Student: The target is phthiocerol synthesis polyketide synthase type I PpsA, from Cyanophyceae: MNQSTHNPNAIKSYSVEEIEAWLVSQIAEQLSVQPDEIDVKEPLDSYGLDSAQAMMLANKAENFLGFSLSPMLLWHYPTIASLSKRLIEDLEGSESEIFQI

The starting antibody Fv, numbered sequentially along each chain, is: VH: EVQLVQSGAEVKKPGASVKVSCKASGYTFTAYYMHWVRQAPGQGLEWIGYIIPLSGYTTYRRKFQGRVTMTADTSTSTVYMELSSLRSEDTAVYYCARGMPSFSSAFTLAYWGQGTLVTVSS VL: DVQVTQSPSSLSASVGDRVTITCRSSQSSPFPGLNNRLSWYLHKPGKAPQLLIYEASNRASGVPDRFSGSGSGTDFTLTISSLQPEDFATYYCQQSSSSVATFGQGTKVEIK

Computed backbone of the complex, before any changes:
Amino acid sequence: MNQSTHNPNAIKSYSVEEIEAWLVSQIAEQLSVQPDEIDVKEPLDSYGLDSAQAMMLANKAENFLGFSLSPMLLWHYPTIASLSKRLIEDLEGSESEIFQI
Amino acid sequence: EVQLVQSGAEVKKPGASVKVSCKASGYTFTAYYMHWVRQAPGQGLEWIGYIIPLSGYTTYRRKFQGRVTMTADTSTSTVYMELSSLRSEDTAVYYCARGMPSFSSAFTLAYWGQGTLVTVSS
Amino acid sequence: DVQVTQSPSSLSASVGDRVTITCRSSQSSPFPGLNNRLSWYLHKPGKAPQLLIYEASNRASGVPDRFSGSGSGTDFTLTISSLQPEDFATYYCQQSSSSVATFGQGTKVEIK
């Protein structure tokens, strides 16, 4: 098992749905809209997020997930759905890297 | 120096498909978007869609949805656009163009390929 | 589907003239950050398009300062302050205030 490091966020298991819900709440807050107005398949560019908001969201996601995160992920995974899938893959990869110490 | 080099001219019959390539060099291929734009004879520029090579994410203008497929090969730094069920009005010069990885500049097309003439004739 | 209309469709001018081309889109975004996503391109036959202006008013690298852009929302303008021989071309605006890009129909600038 991956108990070689003490990082509570690094060992927490998230579902794609949990990550999507968290992202929806953060984006809705930034836009001052209700969460049900956010479509997880709509490109984030369509909501008018700027680069500073995107970097802030990446920083919040890094703090929420507990591992280093590229702030450029939003440009390459431009929907909440695609970003959430990539974040799950990164979390699973981070667990593997913990075993490789 | 950024360069986008496209495949050569094609002549096709109606109902066929065409696959145009765009080989990129002089920059980090996966750090940018790739767009396709065409110009039919006597017509203006028409945006077709884009691909994000790193994720494989694509979006297409509605009129091309179902007929266009864009792919990227990161090992060769090459983007492909395939257009199926060709019609005579698909006769055009097809351009690839590099977009920025930014919400405000995603559609800012600073670098363009030389163009590929696709002729669809019966 | 956003419609983008340029005016005029063509014009004739002499070297040294001030040229103004307008671009109007059929709708604007309710999100203010999307209301300046308009670019201008220069296109000559047999050559690839060349980016002139992005985000309504920013000149692309290497573009002379005689080219300027302005506007927001639905109404945008490209100005060439003193037309040069190399500026005779077709000009296109491109709006991307939605999840797609739309080019205007073009403005052909011809020598008088």

All structures and effects here are predicted, not measured.

The first step is VH S55N/VL R37L. S55 hydrogen-bonds to the target's H76 backbone and touches Y77, while R37 forms a salt bridge with target D45. What is the impact?

Tutor: Predicted binding strength falls sharply, and no reliable pose emerges. Leucine cannot keep the salt bridge, which may matter, but either mutation could be responsible.

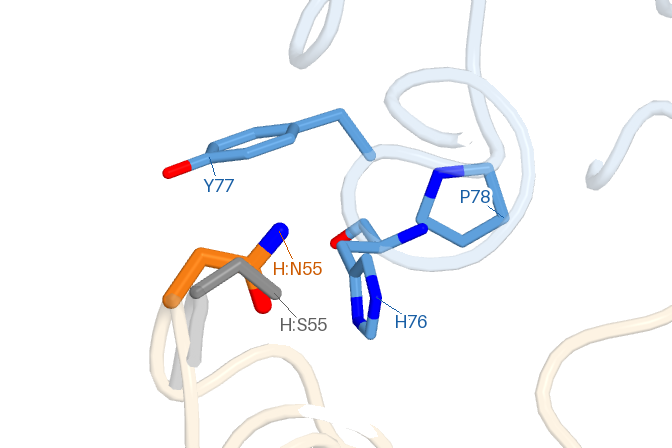
VH S55N laid onto the starting pose near target H76, Y77 and P78, with the old side chain gray, the new one orange and target residues blue. Throughout, dashed lines are the polar contacts of just the one model drawn; the text goes by what most predictions agree on, which may be fewer bonds.

Student: VH F103, in CDR-H3, lies against target L44, D45, L49, L74 and W75. Does VH F103L/VL R37N do anything to binding?

Tutor: Yes, it greatly weakens predicted binding, leaving the pose uncertain. A large hydrophobic ring and a charge disappear together, so their effects cannot be separated.

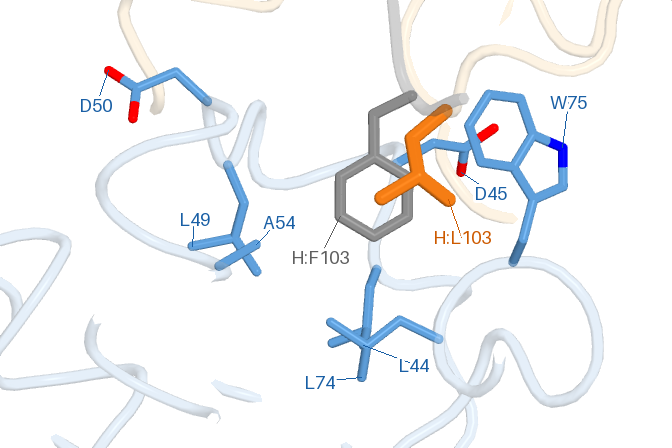
VH F103L among target L44, D45, L49, L74 and W75.

Student: VH S102 grazes target S51 and W75, and VH S104 has no steady partner. How does VH S102G/S104H compare with the starting template?

Tutor: It is predicted to bind about equally, so the template stays. G102 grazes W75, H104 meets target G48, and VH A31 gains a backbone hydrogen bond to W75, while F103 leaves L44. These changes may offset one another.

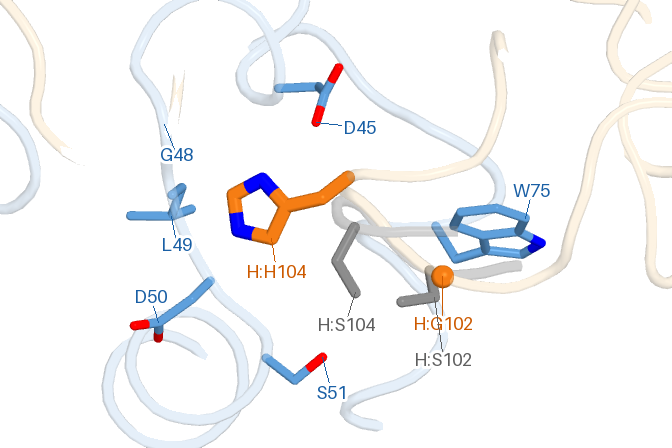
VH S102G/S104H near target G48, S51 and W75.

Student: VL L34, in CDR-L1 with R37, rests on target S46 and G48. Might VL L34Y/R37Q make a weaker binder?

Tutor: Yes, a far weaker one in the prediction, with no dependable pose. Each R37 replacement so far fares badly, suggesting that this template needs the salt bridge, though each comes with another mutation.

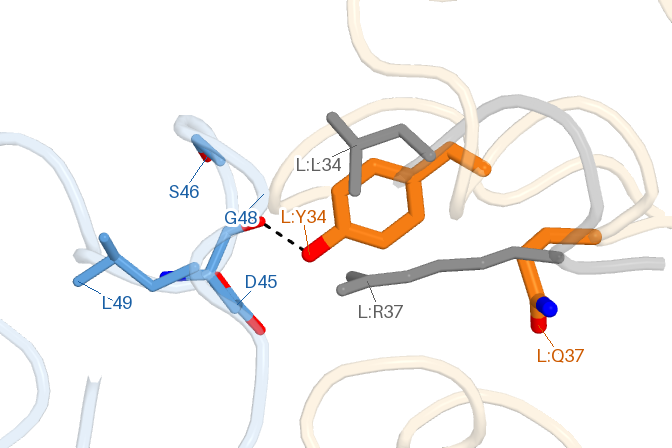
VL L34Y/R37Q beside target D45, S46, G48 and L49.

Student: Does VH F103L alone, at the hydrophobic patch around target L74 and W75, hurt binding?

Tutor: Yes, it badly hurts predicted binding, and the Fv cannot be placed reliably even with R37 retained. Leucine is hydrophobic too, so the patch probably needs the ring's size or flat shape.

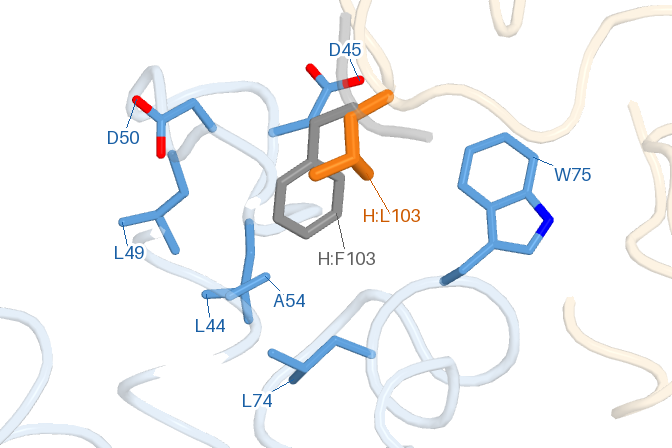
VH F103L facing target L49, A54, L74 and W75.

Student: Neither VH A106 in CDR-H3 nor VL S97 in CDR-L3 consistently touches the target. What is the impact of VH A106P/VL S97L?

Tutor: Computed binding strength increases, and this becomes the template. P106 only brushes target D45, L97 has no steady contact, and F103 loses L44 and D45. The contacts do not explain the gain; either mutation might act through loop shape.

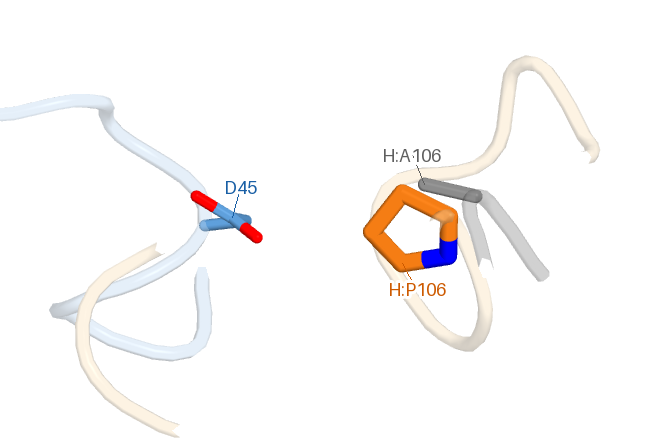
VH A106P near target D45.

Student: With that proline just brushing D45, does VH P106K do anything?

Tutor: Yes, it strengthens predicted binding and is carried forward. K106 lies against target D45 and W75 and forms a salt bridge with D45, so both reach and charge plausibly help. F103 regains D45, and backbone hydrogen bonds appear from VH A31 to W75 and from VL S98 to target S46.

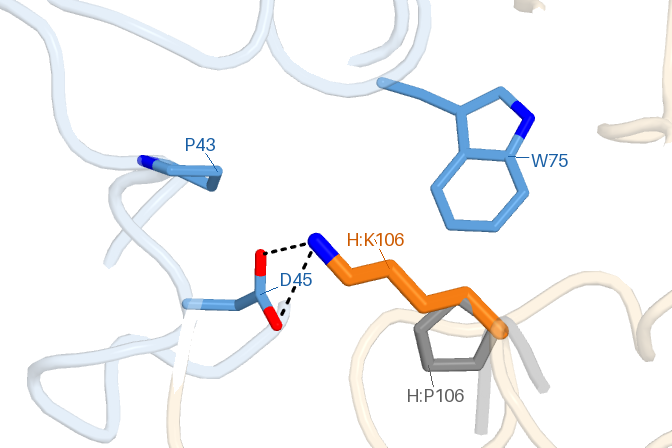
VH P106K with target P43, D45 and W75.

Student: In CDR-H1, A31 has that bond to W75, while Y33 rests against W75 and hydrogen-bonds to its backbone. How does VH A31D/Y33R bind compared with the template?

Tutor: Far more weakly, by prediction. Both new residues keep those contacts, but F103 loses D45, and VL S98 and S99 lose backbone hydrogen bonds to target S46 and E42, respectively. New charges beside W75 may shift the whole fit.

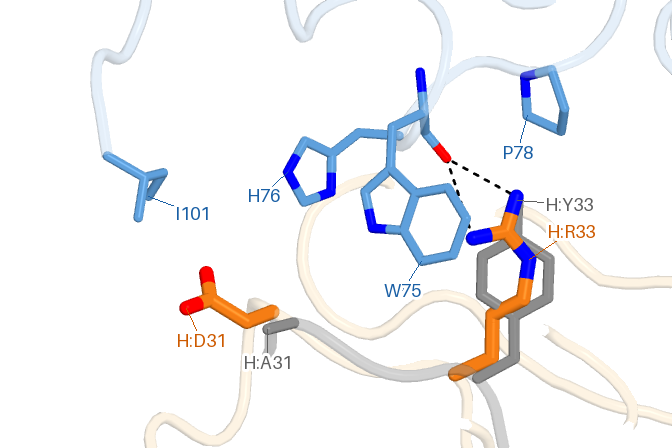
VH A31D/Y33R near target W75, H76, P78 and I101.

Student: VH I52, in CDR-H2, touches target H76 and P78. Would VH Y33R/I52V, which also replaces the tyrosine on W75, be a weaker binder?

Tutor: Yes, it is predicted to be much weaker, without a trustworthy pose. Y33R is shared with the previous step, making it a suspect, although neither step isolates it.

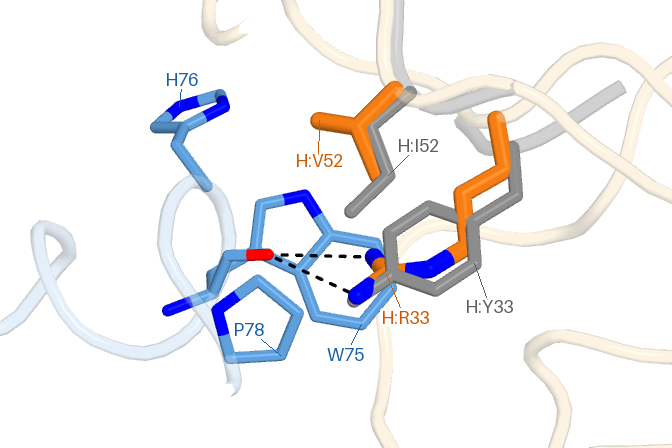
VH Y33R/I52V beside target W75, H76 and P78.

Student: Does VH I52V/K106V hurt? It shortens the residue on H76 and P78 and removes the lysine paired with D45.

Tutor: No, it helps predicted binding and becomes the template. V52 keeps only H76, and V106 only W75. VL S99 gains a hydrogen bond to D45, while R37 loses its salt bridge, F103 loses D45 and L34 loses S46. Salt bridges to D45 thus seem dispensable in this arrangement. A compact hydrophobic residue may suit W75, but neither valine can take sole credit.

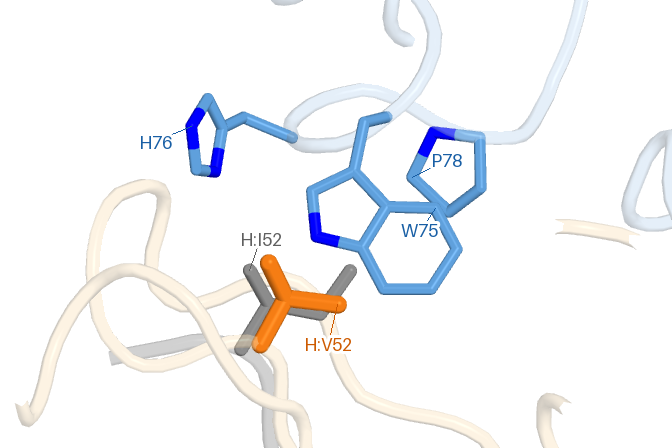
VH I52V near target W75, H76 and P78.

Student: VH S102 now only skims W75. What is the impact of VH S102V?

Tutor: Modelled binding strength drops steeply. Valine still skims W75 and VL S99 gains a hydrogen bond to S46, but F103 comes away from target A54 and L74. Since glycine was tolerated here in an earlier pair, a branched side chain may distort the loop that positions F103.

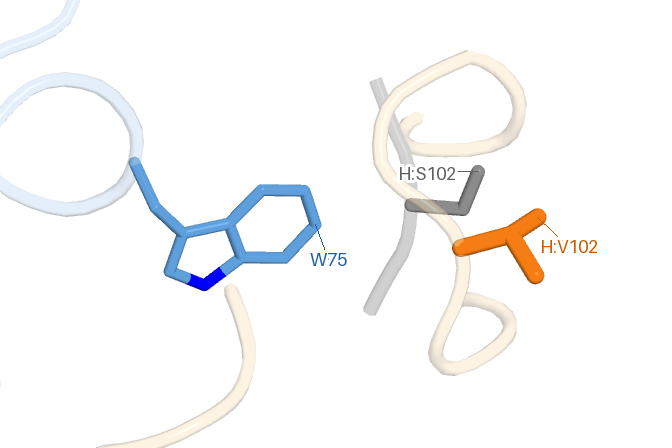
VH S102V beside target W75.

Student: In the template, F103 sits against A54, L74 and W75. Does VH F103I change anything?

Tutor: Yes, it severely weakens predicted binding, and no convincing pose remains. As with leucine, an aliphatic side chain seems a poor substitute for the ring.

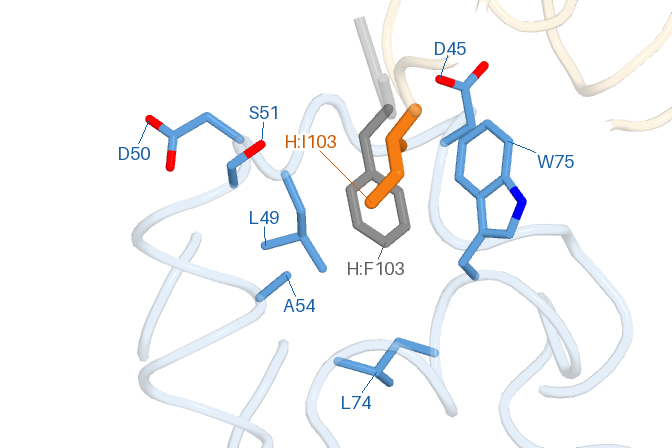
VH F103I among target L49, A54, L74 and W75.

Student: VH T30, in CDR-H1, makes only glancing contact with target H76. How does VH T30L compare with the template?

Tutor: It is expected to bind much the same, and is not kept. Leucine also just grazes H76, so this position appears peripheral.

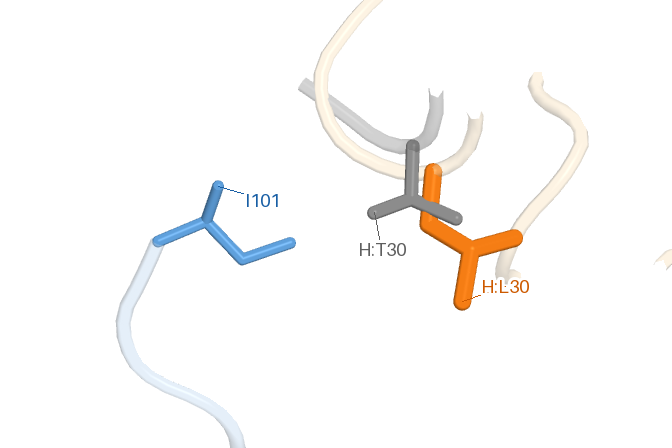
VH T30L with target I101.

Student: VL L34 now contacts target Y47 and G48. I wonder whether VL L34Y alone makes a weaker binder.

Tutor: Yes, weaker in the prediction. Tyrosine touches D45 and G48 and hydrogen-bonds to the target's L49 backbone, and R37 regains its salt bridge. Those polar gains may not repay the cost of fitting a larger ring and losing contact with Y47.

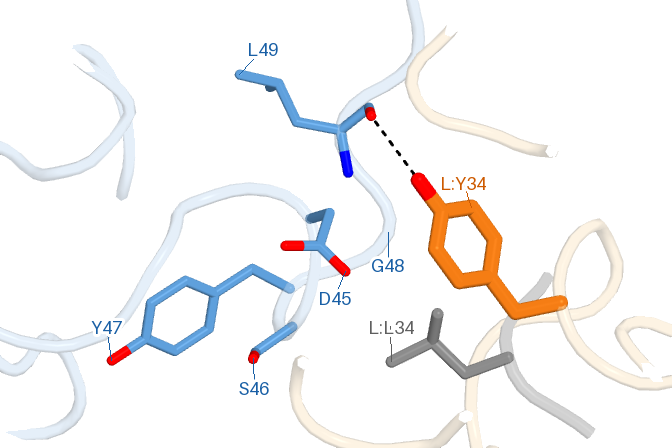
VL L34Y near target D45, Y47, G48 and L49.

Student: VH Y33 and V106 both lean on W75, with Y33 also bonding to its backbone. Does VH Y33R/V106Y hurt binding?

Tutor: Yes, predicted binding suffers. R33 keeps the W75 contacts, while Y106 touches W75 and D45 and hydrogen-bonds to D45. In VL, S99 loses its D45 bond, R37 regains its salt bridge, F31 reaches G48, and L34 trades Y47 for S46. Arginine may again be a poor neighbour for W75, though the bulk of Y106 could contribute.

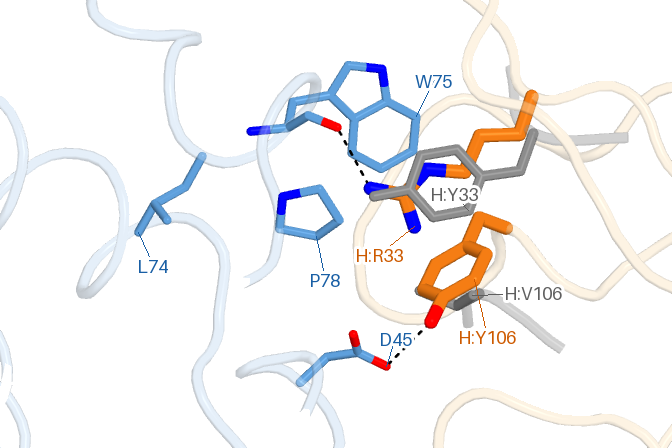
VH Y33R/V106Y with target D45, L74, W75 and P78.

Student: Which design ranks highest overall?

Tutor: The one carrying VH I52V/A106V and VL S97L relative to the start. It is predicted to bind far better than the starting Fv, with moderate confidence in its interface. Its sequence is: VH: EVQLVQSGAEVKKPGASVKVSCKASGYTFTAYYMHWVRQAPGQGLEWIGYIVPLSGYTTYRRKFQGRVTMTADTSTSTVYMELSSLRSEDTAVYYCARGMPSFSSVFTLAYWGQGTLVTVSS VL: DVQVTQSPSSLSASVGDRVTITCRSSQSSPFPGLNNRLSWYLHKPGKAPQLLIYEASNRASGVPDRFSGSGSGTDFTLTISSLQPEDFATYYCQQSLSSVATFGQGTKVEIK

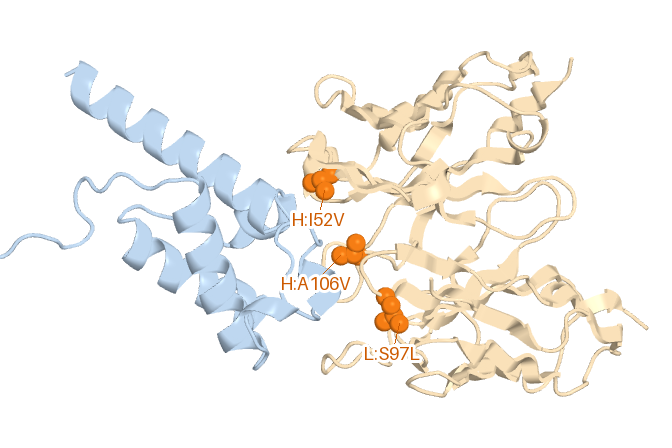
The final complex, with the target pale blue, the binder pale orange and side chains that differ from the start as orange spheres.

Student: What does this target want from a binder?

Tutor: The predictions favor aromatic and hydrophobic side chains around target W75. The clearest case is VH F103, which also covers A54 and L74. VH Y33 adds a ring and a hydrogen bond, and VH A31 a backbone bond. At VH 106, lysine improves on proline, while valine paired with V52 does better still.

In the final model, VH V52, L54, S55 and Y57 cover target H76 to T79, with serine supplying a hydrogen bond. Hydrophobic VL F31 and L34 meet target Y47, and the small, polar VL S99 bonds to D45 and S46. Several of these are never varied, so their importance is inferred from contacts alone.

The predictions argue against leucine or isoleucine at VH 103, valine at VH 102, tyrosine at VL 34 and probably arginine at VH 33. Replacing VL R37 looks risky, at least in the starting design. Yet a salt bridge to D45 is no guarantee of improvement, and preserving the fit around W75 appears the safer priority.